Designing a small protein binder for coproporphyrinogen III oxidase

The target is coproporphyrinogen III oxidase from Paenibacillus.

Target sequence: MIHKSGLTTENYATLEDEFIVYIYDSLRWLDTWNPSTGMRCSGLNNYGITVIEEQDVLLKFYQLIRAWMDLFSHATDPIVLTGNYCFDGEEQKGYYEKLVYNKLELINELHKLANMAKYAEINGRCIVHFGI

Starting binder: EPEVRLYFEDGEEIRVPLEEVRELARSEEFREELETNTFIGELRLADGSEKEFFIFLSRSRRRRRR

Here is the predicted structure of the unmutated complex.
Amino acid sequence: MIHKSGLTTENYATLEDEFIVYIYDSLRWLDTWNPSTGMRCSGLNNYGITVIEEQDVLLKFYQLIRAWMDLFSHATDPIVLTGNYCFDGEEQKGYYEKLVYNKLELINELHKLANMAKYAEINGRCIVHFGI
Amino acid sequence: EPEVRLYFEDGEEIRVPLEEVRELARSEEFREELETNTFIGELRLADGSEKEFFIFLSRSRRRRRR
């Protein structure tokens, strides 16, 4: 039986790992926990599961995602970001990854995530993040 | 004991141990199911407590691009 407590096709959001890395420092400001170990964490686990549970943390997560949405609203389409430093051992050269996102698609996905955080904060639910 | 349960609008129910959910979440079939269906998720912990949740996934660019 599907529960009618406001769940929709927007109960699920996906972001690319390199984008998560791009905003990673801001995510470390969130006090989260790992349900597999029971330990508290700062931010999201890249290779594991992270729970964002407490109402004040969910509110902060919402506010962080909204802030990134506001920032990206000023960007060109596509949005172009400088990603991680990579070293090409074959050419003995380093370079920075170039991240290219469709503006509407990225902002819409962030909007879904922000809505999830707000609903979870209001309704006493949590967000479970699954890493790569 | 710790497990994730997903209840979909069509009556389908998925139950997986927590440690197996990450692999399931990488599946294109599962992701398509999430995008096309309404669902309710429950996180069941080893102590028997339950909490409804929303899903947030990280996608590896290298895996998806190939």
């Amino acid at each position: 039986m599907i529960h009618k407590s406001g769940l929709t096709t927007e109960n699920y959001a996906t972001l690319e790992d390199e984008f998560i890395v791009y905003i990673y420092d801001s995510l470390r400001w969130l006090d989260t926990w790992n349900p597999s170990t029971g330990m508290r964490c700062s931010g999201l686990n890249n290779y594991g599961i992270t729970v964002i549970e407490e109402q004040d943390v969910l509110l902060k997560f919402y506010q962080l995602i909204r802030a990134w949405m506001d920032l990206f609203s000023h960007a060109t389409d596509p949005i172009v970001l400088t990603g991680n430093y990579c070293f090409d051992g074959e050419e003995q050269k380093g370079y920075y990854e170039k991240l290219v996102y469709n503006k509407l698609e990225l902002i819409n996905e962030l909007h879904k995530l922000a809505n999830m955080a707000k609903y979870a904060e209001i309704n006493g639910r949590c967000i479970v993040h699954f890493g790569i | 004991e710790p497990e994730v349960r997903l209840y979909f609008e069509d009556g389908e129910e998925i139950r997986v141990p927590l440690e197996e959910v990450r692999e399931l979440a990488r599946s294109e079939e599962f992701r398509e199911e999430l995008e096309t269906n309404t669902f309710i998720g429950e996180l069941r912990l080893a102590d028997g407590s339950e909490k409804e949740f929303f899903i947030f996934l990280s996608r590896s660019r290298r895996r998806r691009r190939r």

Nothing here is measured: the structures are computed, and the effect of each replacement is inferred from the predicted interface.

1. Phe54Asn in the binder has essentially no predicted effect on binding, and the starting design remains the incumbent. On the binder's fourth strand, Phe54 packs against target Asn11, Met116, Tyr119, Ala120 and Arg125. Asparagine still reaches Asn11 and Met116, gains a hydrogen bond to Arg125, and preserves the backbone bonds to target Cys126 and Val128. The ring appears dispensable.

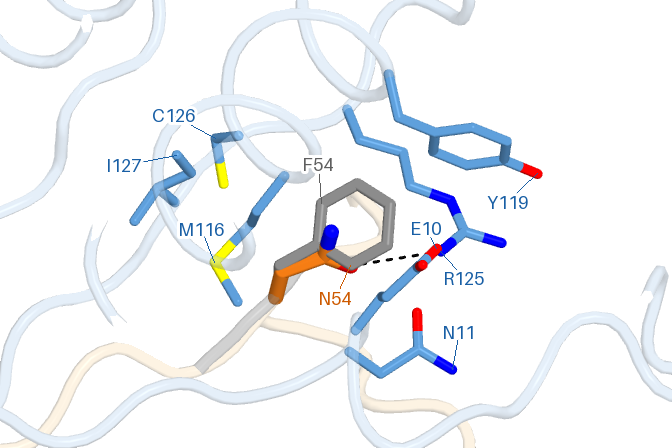
Phe54Asn near target Asn11, Met116, Tyr119 and Arg125, with the old side chain gray, the new one orange and target residues blue. Each close-up shows one of several predicted models, with close polar atoms joined by dashes; the description keeps to bonds found in a majority of the models.

2. Carrying Ile55Asn and Arg59His, the binder forms a weaker predicted interaction than the incumbent. On the fourth strand, Ile55 packs against target Tyr12 and Phe130 and Arg59 against Thr14, and both make backbone hydrogen bonds to the target. Neither new residue can be placed reliably. A polar amide may suit those aromatic neighbors poorly, but either replacement could be responsible.

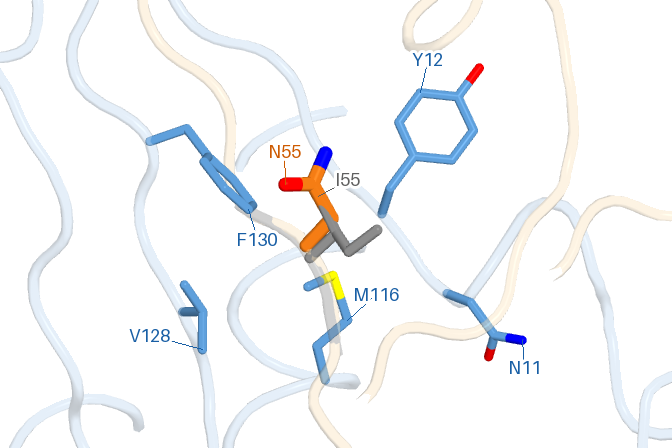
Ile55Asn beside target Asn11, Tyr12 and Phe130.

3. The binder bearing Val21Ala and Arg61Lys is predicted to hold the target better and becomes the incumbent. In the first helix, alanine keeps valine's contact with target Phe130. In the tail, lysine grazes target Glu16 as well as the Glu18 that arginine brushed. These small differences do not explain the gain.

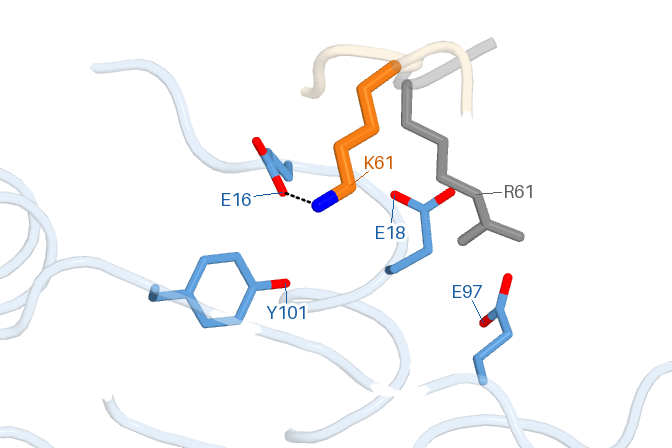
Arg61Lys near target Glu16 and Glu18.

4. Swapping in Glu9Tyr and Arg31His is expected to make a stronger binder, and both are carried forward. Loop position 9 has no persistent target contact with either side chain, and position 31, in the second helix, only skims target Tyr12 before and after. The contacts offer no reason for the improvement.

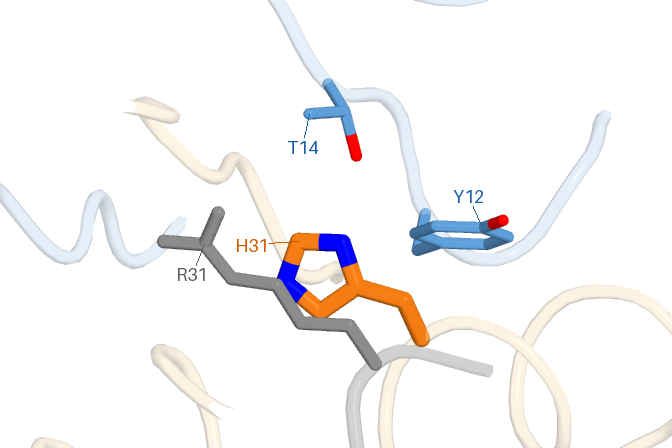
Arg31His near target Tyr12 and Thr14.

5. Leu45Gly with Ser58Ala is strongly unfavorable in the prediction. Glycine removes the third strand's packing on target Trp33. On the fourth strand, alanine lacks the hydroxyl to bond with target His129, and the backbone bond to Phe130 also disappears. A hydrophobic contact and a polar anchor go together, so their shares of the loss are unknown.

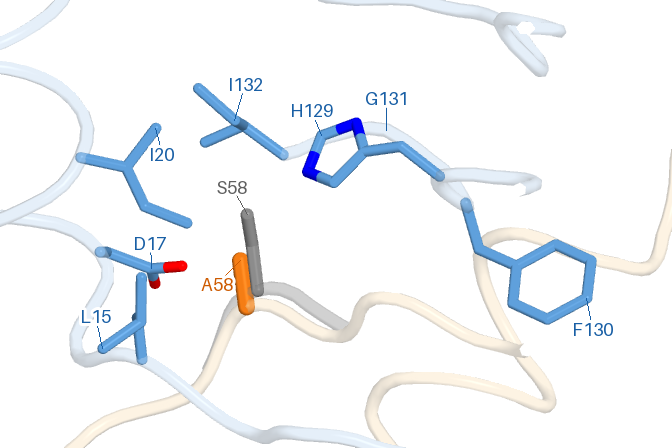
Ser58Ala near target His129, Phe130 and Gly131.

6. Carrying His31Tyr and Glu35Asp, the binder has a weaker modelled interaction than the incumbent. From the second helix, His31 brushes target Tyr12 and Glu35 packs against it. Neither successor keeps a steady contact, and binder Leu57 also loses Tyr12. Aspartate may be too short to reach the ring, though its effect is not isolated.

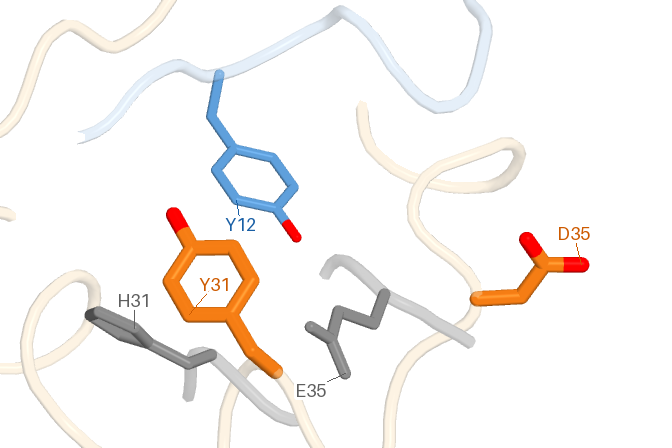
Glu35Asp and His31Tyr near target Tyr12, with the old binder laid onto the new pose.

7. The binder bearing Arg22Val and Leu45His is predicted to grip the target less well than the incumbent. From the first helix, Arg22 lies along target Tyr47, Gly48 and Ile49 and hydrogen-bonds to the backbone of Tyr47 and Ile132. Valine retains only Ile49. His45 keeps leucine's contact with target Trp33 and adds a hydrogen bond to Glu53. Losing arginine's reach and hydrogen-bond donors is a plausible, unproven cause.

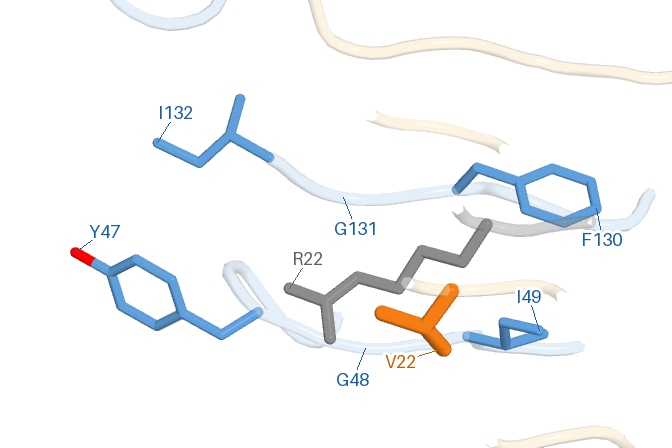
Arg22Val near target Tyr47, Gly48, Ile49 and Ile132.

8. Swapping in Glu52Leu and Ile55Leu gives a stronger predicted binder, which becomes the incumbent. Both lie on the fourth strand. Leu52 gives up a salt bridge to target Arg125 but still packs against that residue and bonds to the Cys126 backbone. Leu55 keeps all of isoleucine's partners, including target Tyr12 and Phe130. The salt bridge seems unnecessary, and the gain may reflect a subtler fit at either position.

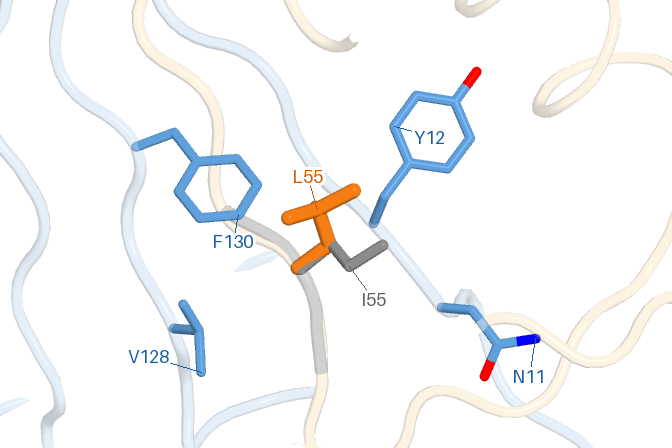
Ile55Leu near target Asn11, Tyr12, Val128 and Phe130.

9. Phe54Tyr with Leu55Ile is computed to be unfavorable. Tyrosine preserves phenylalanine's packing and adds a hydrogen bond to target Arg125, while the restored isoleucine has the same partners as leucine. The contacts do not account for the decline. Together with candidate 8, it is consistent with a preference for leucine at 55, but the tyrosine could equally be the cause.

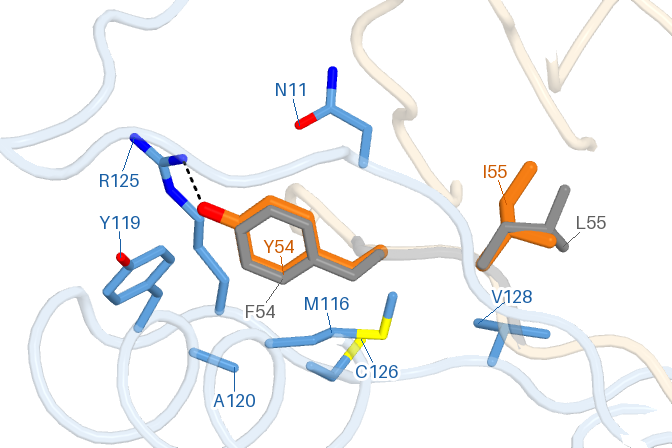
Phe54Tyr and Leu55Ile among target Asn11, Met116, Tyr119, Arg125 and Val128.

10. Carrying Phe39Ile, the binder forms a far weaker predicted interaction than the incumbent. On the third strand, Phe39 packs against target Asn11 and Tyr12 and makes a backbone hydrogen bond with Asn11. Isoleucine merely grazes Asn11, and binder Leu55 also loses Tyr12. Hydrophobicity alone seems insufficient here, and phenylalanine's particular shape probably matters.

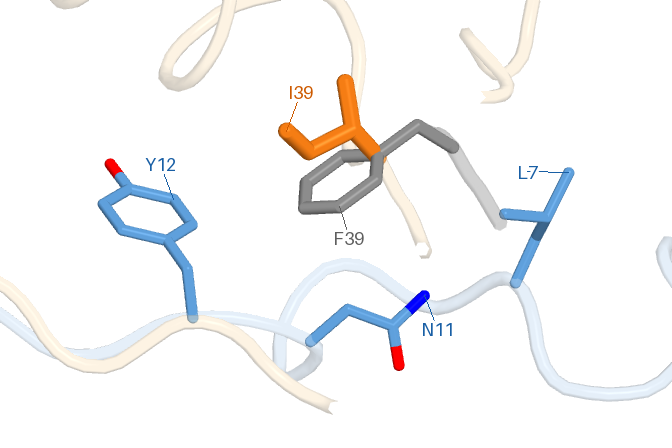
Phe39Ile near target Leu7, Asn11 and Tyr12.

11. The binder bearing Leu43Phe is expected to bind much worse than the incumbent. Leu43, on the third strand, lightly touches target Val51 and Val128, whereas phenylalanine packs against both and against Trp33 and Cys126. Meanwhile binder Arg22 loses its packing on target Tyr47 and its bond to Ile132. The larger ring may wedge the binder out of position despite making more local contact.

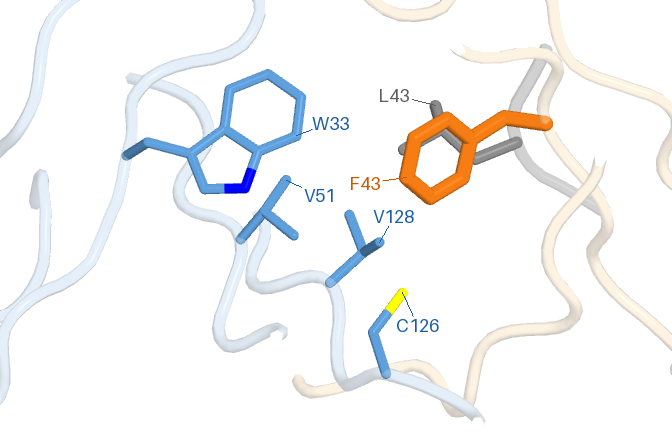
Leu43Phe among target Trp33, Val51, Cys126 and Val128.

12. Swapping in Phe39Tyr and Leu57Arg leaves a weaker predicted binder. Tyr39, like Ile39 before it, only brushes target Asn11. On the fourth strand, Arg57 keeps the backbone bonds to target Ala13 and Leu15, but trades leucine's packing on Thr14 and Phe130 for packing and a hydrogen bond with Tyr12. The result fits a narrow preference for phenylalanine at 39, although the arginine may contribute.

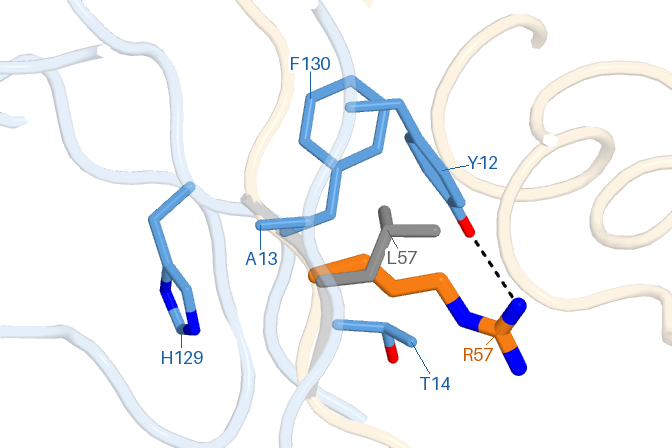
Leu57Arg near target Tyr12, Thr14 and Phe130.

13. Phe54Leu is favorable in the prediction and joins the incumbent. Leucine packs only on target Met116 and Tyr119, keeping the backbone bonds to Cys126 and Val128. Elsewhere, binder Phe30 and Phe53 gain contact with target Phe130, and binder Leu34 gains a backbone bond to Tyr12. Since asparagine was neutral here, smaller size alone is an unlikely explanation. A compact, nonpolar side chain may let the binder seat better.

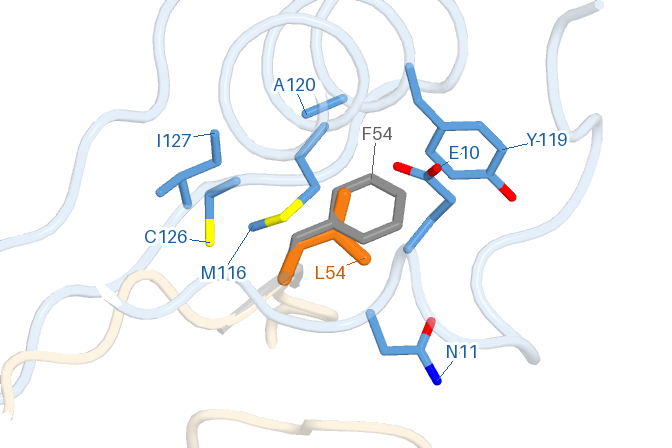
Phe54Leu near target Asn11, Met116, Tyr119 and Ala120.

14. Carrying Arg26Lys, the binder forms a predicted interaction that roughly matches that of the incumbent, which stays. This first-helix position goes from no lasting contact to a glancing one with target Ile132, and binder Arg22 gains a bond to the backbone of target Asn46. Exchanging positive side chains at the rim appears to matter little.

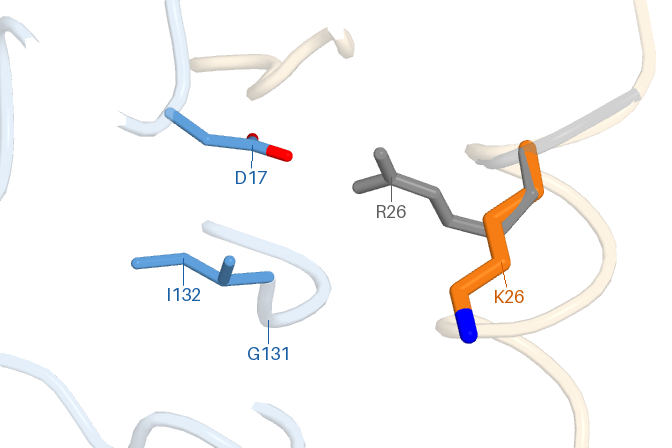
Arg26Lys near target Asp17, Gly131 and Ile132.

15. The binder bearing Asn37Gln is predicted to bind about as well as the incumbent and is not retained. Neither amide at this loop position makes steady contact with the target, so the extra methylene presumably has nothing to act on.

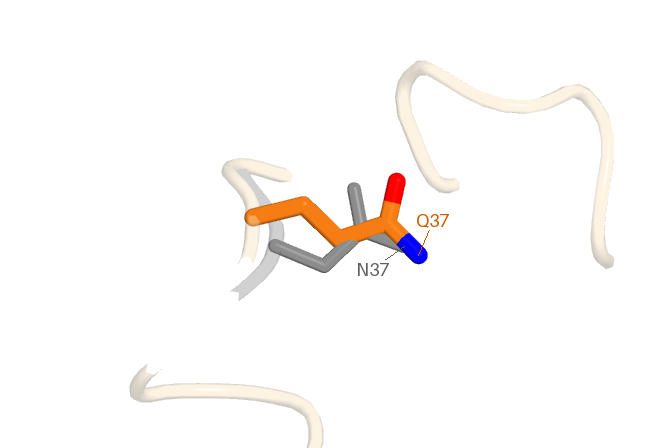
Asn37Gln, with no target residue close enough to be drawn.

16. Swapping in Ile40Pro is expected to make a much weaker binder. In the incumbent, Ile40 has no stable target contact, and proline only grazes target Leu7, Asn11 and Arg125. Binder Val4 and Phe30, however, both lose target Phe130. Proline restricts the backbone and lacks an amide hydrogen, so it may distort the third strand just beside binder Phe39.

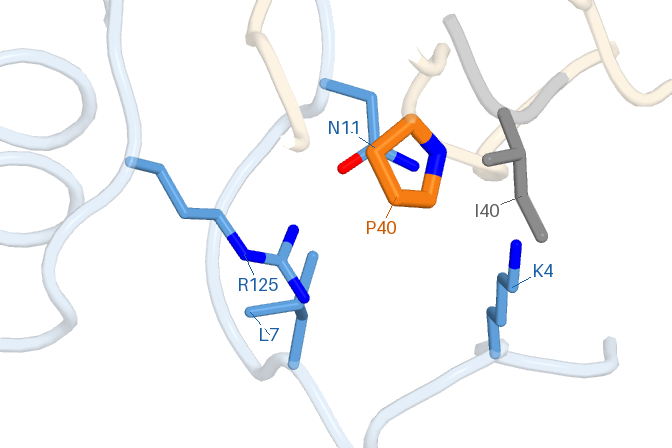
Ile40Pro near target Leu7, Asn11 and Arg125.

The best design overall is candidate 13, which carries Glu9Tyr, Val21Ala, Arg31His, Glu52Leu, Phe54Leu, Ile55Leu and Arg61Lys. Its interface is confidently modelled, and it is predicted to bind far better than the starting design.

Final binder: EPEVRLYFYDGEEIRVPLEEARELARSEEFHEELETNTFIGELRLADGSEKLFLLFLSRSKRRRRR

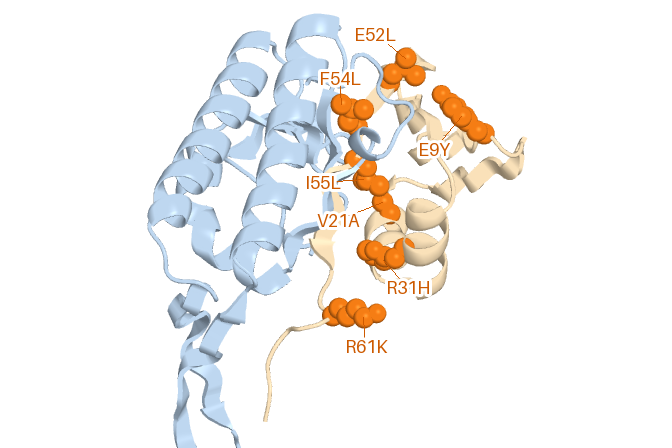
The final complex, with the target pale blue, the binder pale orange and side chains that differ from the start as orange spheres.

The predictions favor a binder whose fourth strand pairs through its backbone with target Cys126 and Val128 and with Asn11, Ala13, Leu15 and Asp17. Its central side chains are hydrophobic: Leu54 meets target Met116 and Tyr119, Leu55 meets Tyr12 and Phe130, and Phe56, never varied, sits among Leu15, Ile20, Leu44, Phe61 and Leu113. On the third strand, the models prefer phenylalanine at 39, against target Asn11 and Tyr12. On evidence from paired replacements only, they also favor keeping binder Arg22 for the backbone of target Ile132, Ser58 for His129, and a substantial side chain at 45 for Trp33.

The predictions argue against isoleucine at binder position 39, phenylalanine at 43 and proline at 40, and less certainly against a polar residue at 55. Conservative replacements at 26 and 37 make little difference. Added contacts are an unreliable guide, since a larger ring at 43 is predicted to weaken binding while a smaller, nonpolar side chain at 54 is predicted to strengthen it.